Engineer: The target is an ATP-binding protein from Candidatus Woesearchaeota, possibly a single domain of it.

Target sequence: METLHQKSPSKMEIFTAIQVCYELNEDNRKREFAGLIGAMKRLRLTKGIILTYDQEDELKIGGKPVVIKPVWKWLVECSHNQ

Starting nanobody, numbered sequentially along the chain: QVQLQESGGGLVQAGGSLRVSCAASGRRVDTLVSAWFRQAPGKEREFLAAMFGDGRVLYGDSVRGRFTISRDYAKNSVDLQLDGLRPEDTAVYYCAALVRPRDGPPPKPSLYWGQGTQVTVSS

Co-folded model of the target and the binder:
Amino acid sequence: METLHQKSPSKMEIFTAIQVCYELNEDNRKREFAGLIGAMKRLRLTKGIILTYDQEDELKIGGKPVVIKPVWKWLVECSHNQ
Amino acid sequence: QVQLQESGGGLVQAGGSLRVSCAASGRRVDTLVSAWFRQAPGKEREFLAAMFGDGRVLYGDSVRGRFTISRDYAKNSVDLQLDGLRPEDTAVYYCAALVRPRDGPPPKPSLYWGQGTQVTVSS
């Protein structure tokens, strides 16, 4: 029987590297992006997401899409795909 | 490993109040992003409120002004105070927690859900 509270993310999320960074700023952008891109290369993932309080953006880094998204929006999306 | 246990649901008359609690084990609540959702029969799960590790909060539009999210460090819980309850607030209330990876870039964040607590509001 399905249990929503411990179920793995959807199949599409398997192809995405996800970093949790509450706030991107001048002090941490380089580190957070480098970490995400490094994981994407190591795991051969084609997309990246950075979860934040309320920052929102869409970027391409090294030709790969990276989405900056508020955590609450991502959680809503996850709950609807259950 | 994080486990979430909701409590505090029950039956209440319209206009009443309840406090639902989401106790976490395995991690301190100030290291999580915690959120409350609810789901009424036949409806989609609805976002209610979230609290970040540093204490910032966000509320869903449908509950603005009636529900308040807070933390209880002694219980290691994130609580949702439900005021001004109406029959249409009847639902199973779920908590969720998102664990931020500590080391190494980047493991996927782990998303955990509780099993839910029933809130029933009678007319």
């Amino acid at each position: 029987m399905e249990t929503l509270h411990q179920k793995s993310p959807s199949k599409m999320e398997i192809f995405t590297a996800i970093q949790v960074c509450y706030e991107l700023n001048e002090d941490n952008r380089k580190r957070e992006f480098a970490g995400l891109i490094g994981a994407m290369k190591r795991l051969r993932l084609t997309k990246g997401i950075i979860l934040t309080y309320d920052q929102e953006d869409e970027l391409k880094i090294g030709g790969k899409p990276v989405v900056i998204k508020p955590v609450w929006k991502w959680l809503v999306e996850c709950s609807h795909n259950q | 490993q994080v486990q979430l246990q909701e409590s505090g649901g029950g039956l209440v008359q319209a206009g009443g109040s309840l406090r639902v609690s989401c106790a976490a084990s395995g991690r301190r609540v100030d290291t999580l992003v915690s959120a409350w959702f609810r789901q009424a029969p036949g409806k989609e799960r609805e976002f209610l409120a979230a609290m970040f590790g540093d204490g910032r909060v966000l509320y869903g539009d449908s509950v603005r002004g009636r529900f308040t999210i807070s933390r209880d460090y002694a219980k290691n819980s994130v609580d949702l105070q439900l005021d001004g309850l109406r029959p249409e607030d009847t639902a199973v209330y779920y908590c969720a927690a998102l664990v931020r990876p500590r080391d190494g870039p980047p493991p996927k964040p782990s998303l955990y859900w509780g099993q839910g607590t029933q809130v029933t509001v009678s007319s």

Analyst: All structures and binding effects here are computed predictions, and none is a measurement.

Engineer: The first round is Arg56Glu, in the binder's CDR2. The arginine forms a salt bridge with target Glu23 and rests against target Tyr53. Is that positive, negative or null for predicted affinity?

Analyst: Negative, most likely, so the starting nanobody remains the working design. The variant has no reliable pose. A plausible reason is that the new negative charge is repelled by Glu23.

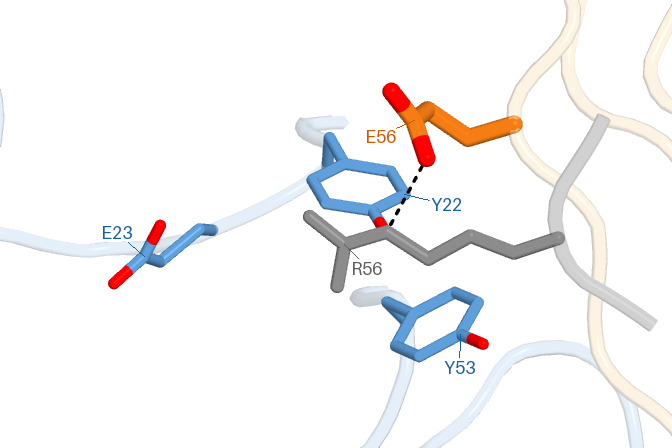
Arg56Glu with the old side chain in gray, the new one in orange, and target Tyr22, Glu23 and Tyr53 in blue. In every panel, a dashed line is a polar contact in that particular model; the text goes by what most predictions agree on, which may be fewer bonds.

Engineer: Pro109Tyr changes a CDR3 proline that lies against target Ile18 and Val20. True or false: the binder is predicted to bind less well.

Analyst: False; it is predicted to bind better and becomes the working design. Tyrosine keeps both partners and the pose shifts. Binder Ser110 now meets target Lys11, while binder Leu111 nestles against target Met12 and hydrogen-bonds with it, backbone to backbone. The larger ring probably covers the hydrophobic strand better, and losing proline may let the loop resettle.

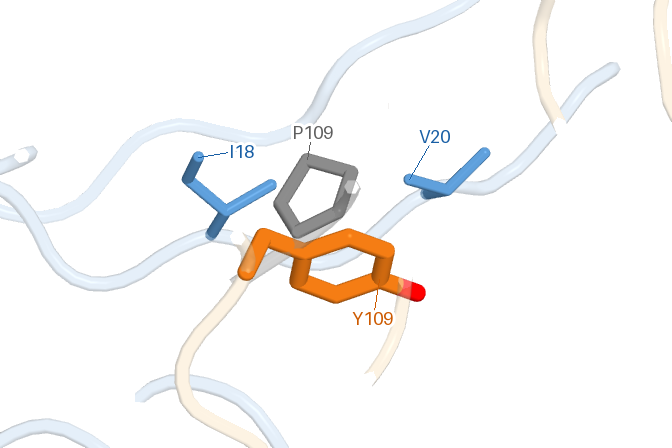
Pro109Tyr beside target Ile18 and Val20.

Engineer: Would you expect Pro105Tyr to help the binder engage? This CDR3 proline only grazes target Arg42.

Analyst: No, predicted engagement seems unaffected, and it is not kept. The tyrosine settles against Arg42, but binder Lys108 loses a salt bridge with target Glu13. The gain and loss may cancel.

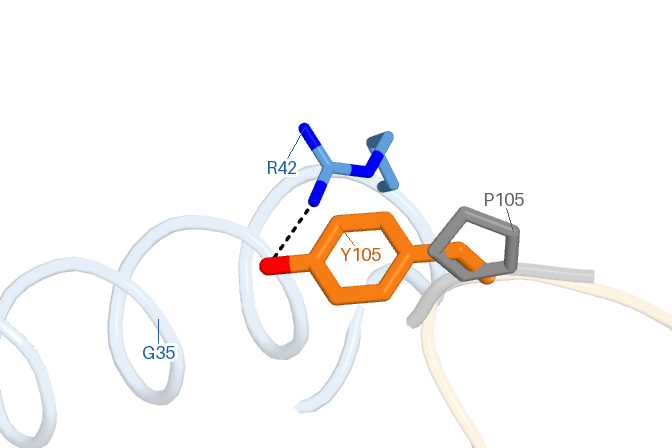
Pro105Tyr near target Gly35 and Arg42.

Engineer: Rate Pro106Ile/Tyr112Gly for predicted affinity. In CDR3, Pro106 touches Ala39 and Arg42 on a target helix, and Tyr112 touches target Lys11.

Analyst: Negative, most likely, and both are dropped. No dependable pose emerges. Isoleucine could alter the loop's bend and glycine removes a contacting ring, but their effects cannot be separated.

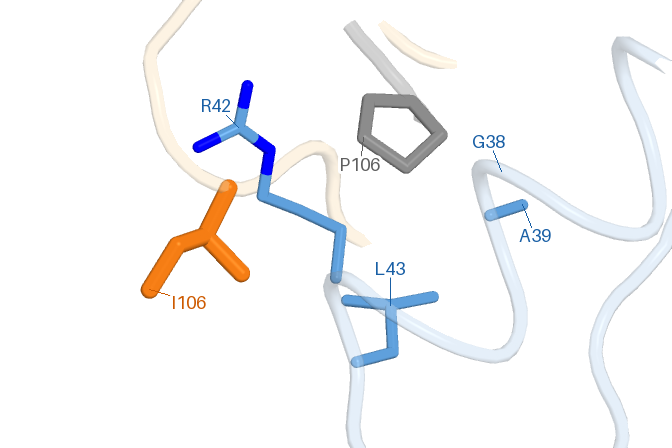
Pro106Ile, with the variant laid onto the earlier pose, near target Ala39, Arg42 and Leu43.

Engineer: Pro107Gly replaces a CDR3 proline that just brushes target Leu43. True or false: modelled binding weakens.

Analyst: False; modelled binding improves, and Gly107 joins the working design. Its backbone hydrogen-bonds with that of target Ile18, and binder Pro105 comes to rest on Leu43. Glycine has the amide hydrogen that proline lacks, and its flexibility and small size probably let the loop approach the strand.

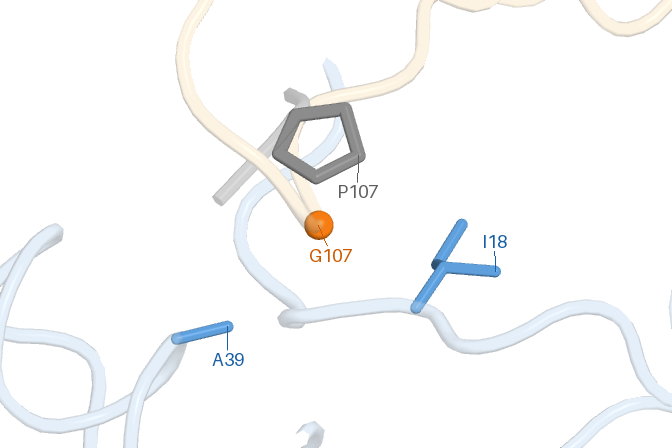
Pro107Gly near target Ile18 and Ala39.

Engineer: Should Lys108Leu help? This CDR3 lysine forms a salt bridge with target Glu13 and leans on target Leu43.

Analyst: No, it is expected to hinder engagement, so lysine stays. Leucine contacts target Phe15 instead, and the binder's framework Glu44 loses its hydrogen bond and packing with target His80. The new hydrophobic contact apparently does not repay those losses and the missing charge pair.

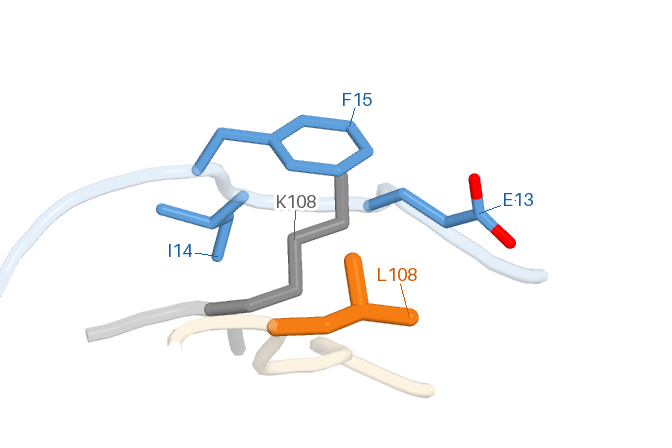
Lys108Leu, with the old binder laid onto the new pose, near target Glu13, Ile14 and Phe15.

Engineer: How does Lys108Leu/Ser110Glu rate for predicted affinity? Lys108 again starts at target Glu13 and Leu43, while Ser110 lightly touches target Lys11, Met12 and Ile14.

Analyst: Negative, most likely, and neither is kept. Glu110 forms a salt bridge with Lys11, but Leu108 only skims Ile14. Binder Tyr109 gains a hydrogen bond to the target's Ile18 backbone and leaves Val20, while binder Gly107 loses its bond to Ile18. Leu108 is unfavorable alone, and the new salt bridge does not seem to rescue it.

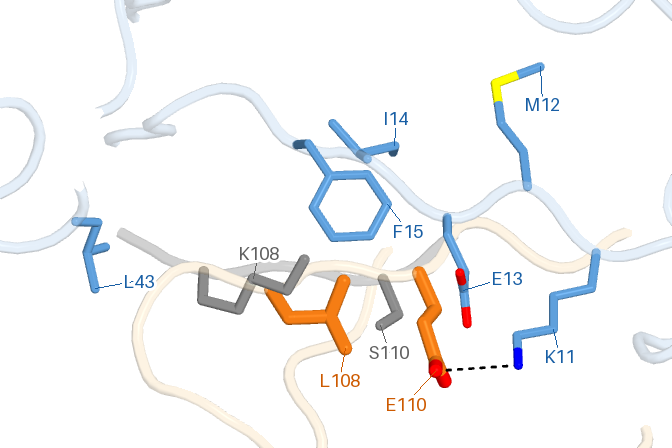
Lys108Leu/Ser110Glu near target Lys11, Glu13, Ile14 and Leu43.

Engineer: Now Val33Lys/Gly107Leu. Val33, in CDR1, has faint contact with target Val20 and Val71, and Gly107 bonds to the target's Ile18 backbone. True or false: predicted binding falls.

Analyst: True, it is predicted to bind far less well, with no credible pose, and both are discarded. Lysine brings charge to a hydrophobic patch, and leucine may crowd the backbone pairing. Either could be responsible.

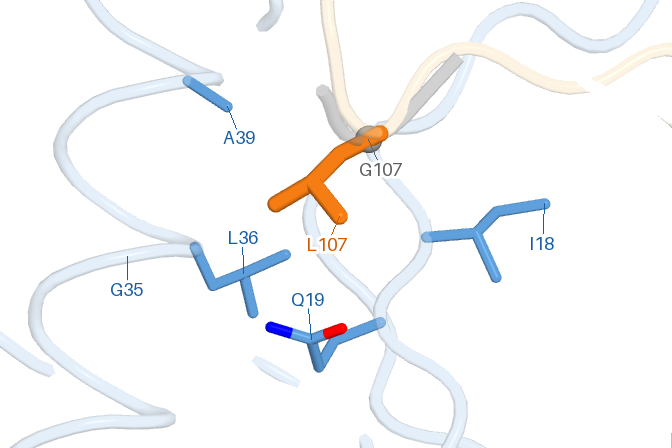
Gly107Leu near target Ile18, Gln19, Leu36 and Ala39.

Engineer: Would you expect Leu98Tyr to help? The CDR3 leucine sits against Trp74 on a target helix.

Analyst: No, it should greatly hinder engagement, so leucine stays. The prediction cannot place this variant with confidence. A long, rigid ring with a polar tip probably fits this hydrophobic spot poorly.

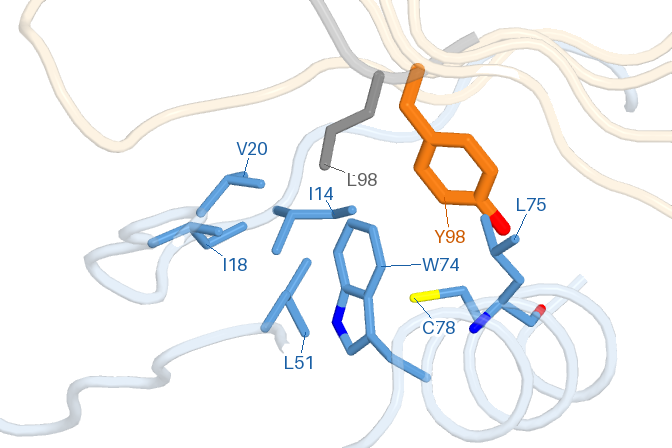
Leu98Tyr among target Ile18, Val20, Leu51, Trp74 and Leu75.

Engineer: Rate Pro106Gly for predicted affinity. In the working design, this proline only just reaches target Ala39 and Leu43.

Analyst: Negative, most likely, and proline is retained. Glycine brushes the same residues and Arg42. Binder Tyr109 gains a backbone bond with target Ile14, but binder Pro105 leaves Leu43 and binder Glu44 leaves target His80. Since its own contacts are light, the proline may matter mainly for shaping the loop.

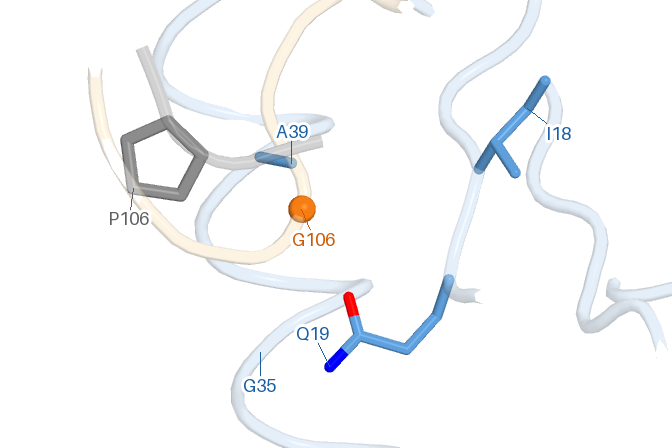
Pro106Gly near target Ile18, Gln19, Gly35 and Ala39.

Engineer: In Arg28Gly/Phe52Ile, the CDR1 arginine has no lasting target contact, while the CDR2 phenylalanine lies among target Val20, Tyr22, Tyr53 and Val71. True or false: computed binding weakens.

Analyst: True, it is computed to bind less well, and the pair is dropped. Gly28 makes no steady contact either, and Ile52 keeps only Val20. Some contacts appear in CDR1 and CDR3, but binder Leu58 loses target Trp72 and binder Arg45 loses target Ser79. The missing ring is the likelier cause, though this round does not isolate it.

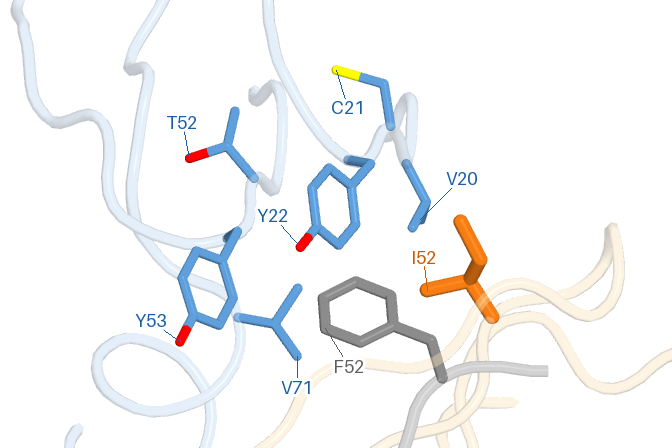
Phe52Ile among target Val20, Tyr22, Tyr53 and Val71.

Engineer: Should Ser110Asp improve engagement? The serine skims target Lys11, Met12 and Ile14.

Analyst: No, predicted engagement is about the same, so serine stays. Aspartate lies against Lys11 and forms a salt bridge with it. Such a pair may gain little, because both charges give up favorable interactions with water.

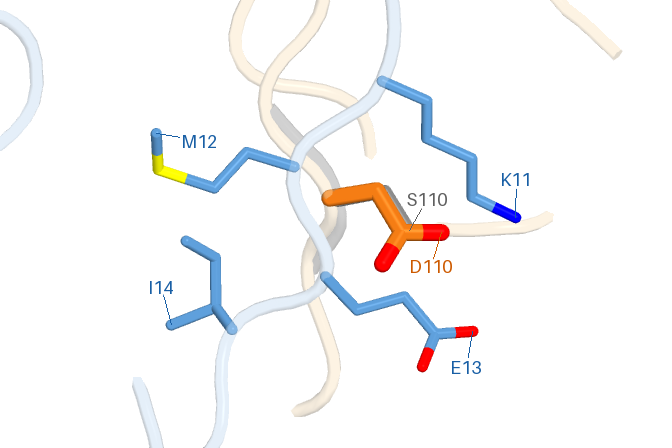
Ser110Asp beside target Lys11, Met12, Glu13 and Ile14.

Engineer: How would you rate Tyr109Gln/Leu111Gly for predicted affinity? Tyr109 covers target Ile18 and Val20. Leu111 bonds to the target's Met12 backbone and nestles among Met12, Leu75 and Cys78.

Analyst: Strongly negative, most likely, and neither is carried forward. There is no trustworthy pose. Both remove hydrophobic bulk, which probably undermines the hold of CDR3, though the share of each is unknown.

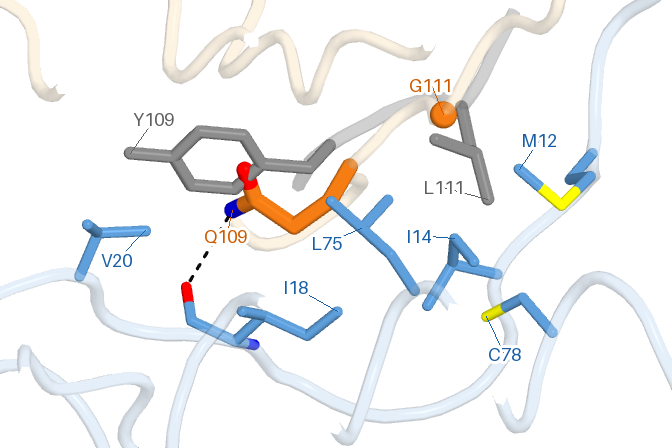
Tyr109Gln/Leu111Gly near target Met12, Ile18, Val20, Leu75 and Cys78.

Engineer: Val57Ala shortens a CDR2 residue in marginal contact with target Tyr53. True or false: predicted binding suffers.

Analyst: False; it is predicted to bind about as well, and the working design keeps valine. Ala57 hydrogen-bonds to Tyr53 through its backbone, so the side chain here seems to matter little.

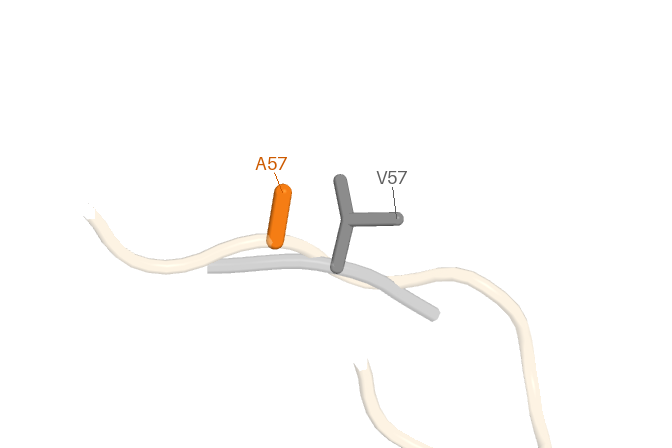
Val57Ala, with no target residue close enough to be drawn.

Engineer: Would you expect Leu32Ala/Arg56His to help? Leu32, in CDR1, has no stable target contact, and Arg56 now rests on target Tyr22.

Analyst: Yes, it is predicted to help greatly, and both enter the working design. Ala32 contacts target Val20, and His56 stays on Tyr22. Binder Leu98 gains target Ile18, while binder Tyr109 leaves Val20 and binder Glu44 packs less against target His80. Alanine may allow a closer approach, and histidine's ring may suit Tyr22. Neither can be credited alone, and the contacts do not fully explain so large a gain.

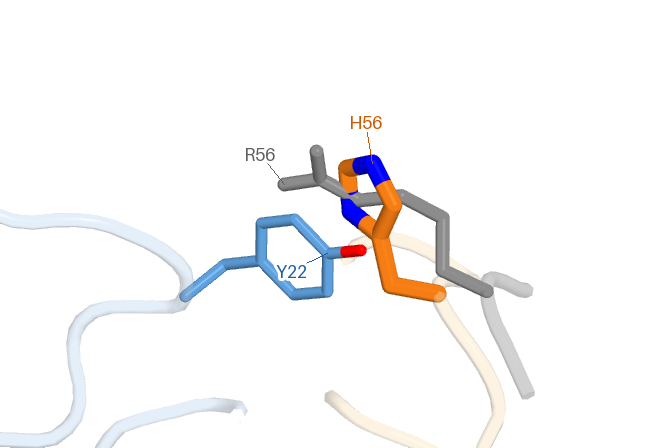
Arg56His beside target Tyr22.

Engineer: Rate Tyr109Val for predicted affinity. The tyrosine now sits against target Ile18.

Analyst: Negative, most likely, so tyrosine stays. Valine touches target Ile14 and Ile18, and binder Phe52 gains target Cys21. However, binder Leu98 loses Ile18 and the framework's Phe37 loses target Ser79. Since tyrosine also outdoes proline here, a large side chain probably helps seat the loop.

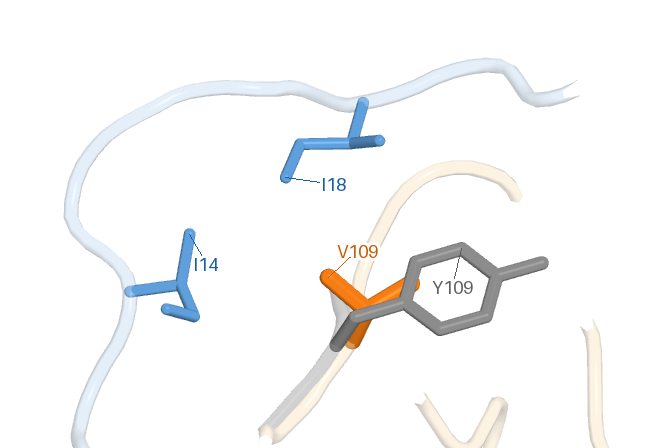
Tyr109Val beside target Ile14 and Ile18.

Engineer: Phe52Leu replaces the ring that now touches target Val20, Tyr22, Thr52, Tyr53 and Val71. True or false: modelled binding declines.

Analyst: True, it binds less well in the model, and phenylalanine is kept. Leucine reaches only Val20 and Tyr22. Like isoleucine, it is hydrophobic but apparently lacks the breadth to span this patch.

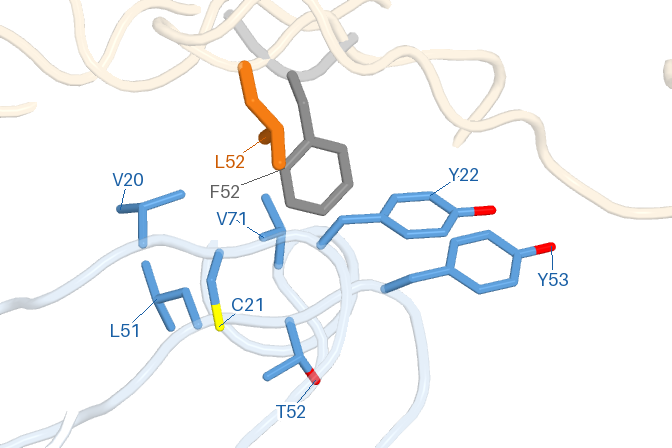
Phe52Leu among target Val20, Tyr22, Thr52, Tyr53 and Val71.

Engineer: Should Asp54Asn/Leu58His help? Both are in CDR2, where Asp54 grazes target Tyr22 and Leu58 lies against target Tyr53 and Trp72.

Analyst: No, predicted engagement seems unchanged, and the pair is not adopted. Both new residues keep the old contacts. Histidine can apparently stand in for leucine against these rings, and the charge at 54 may matter little, unless the two effects offset each other.

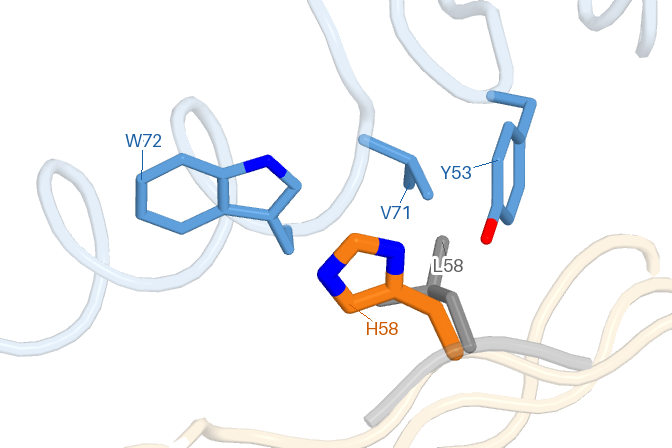
Leu58His beside target Tyr53, Val71 and Trp72.

Engineer: Rate Leu98Ala/Ser110Gly for predicted affinity. Leu98 contacts target Ile18 and Trp74, and Ser110 contacts target Lys11.

Analyst: Strongly negative, most likely, so both are rejected. No convincing pose is found. Alanine could leave a hydrophobic gap and glycine could loosen the loop, and this round cannot tell those apart.

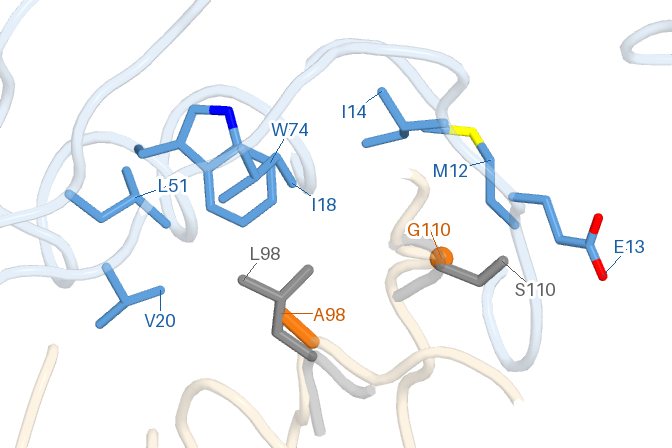
Leu98Ala/Ser110Gly near target Met12, Ile14, Ile18 and Trp74.

Engineer: Which design comes out best overall?

Analyst: The one carrying Leu32Ala/Arg56His/Pro107Gly/Pro109Tyr. It is predicted to bind far better than the start, with a confidently modelled interface.

Final sequence: QVQLQESGGGLVQAGGSLRVSCAASGRRVDTAVSAWFRQAPGKEREFLAAMFGDGHVLYGDSVRGRFTISRDYAKNSVDLQLDGLRPEDTAVYYCAALVRPRDGPPGKYSLYWGQGTQVTVSS

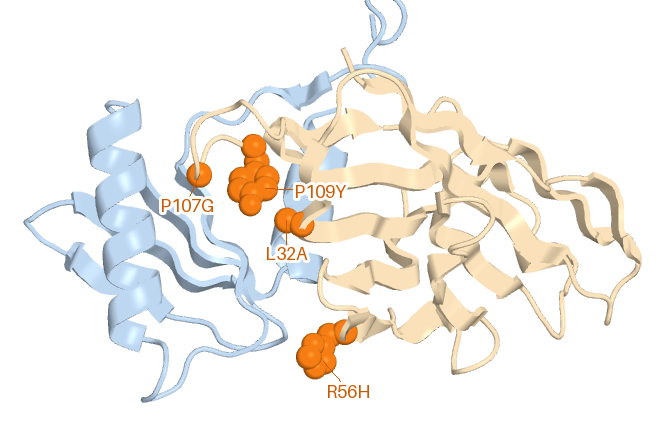
The whole final complex, with the target in pale blue, the binder in pale orange, and side chains that differ from the start as orange spheres.

Engineer: What does this target want from a binder?

Analyst: The predictions favor hydrophobic side chains of the right size, together with backbone pairing. On the binder, that means aromatic Phe52 across the target's Val20, Tyr22, Tyr53 and Val71, medium-sized Leu98 against Ile18 and Trp74, and large Tyr109 on Ile18. Binder Leu111 sits among target Met12, Leu75 and Cys78, and both it and Gly107 pair with the target's backbone. Proline is favored at 106, lysine at 108, and Ala32 with His56 as a pair. Framework Phe37, Phe47 and Trp113 cover the target helix from Trp72 to Ser79, though no round varies them.

The predictions argue against glutamate at binder position 56, aliphatic replacements at 52, tyrosine at 98, valine at 109, glycine at 106 and leucine at 108. Paired substitutions also caution against charge at 33, bulk at 107 and stripping back 98 or 111. Added contacts at 57, 105 and 110 bring no clear predicted gain.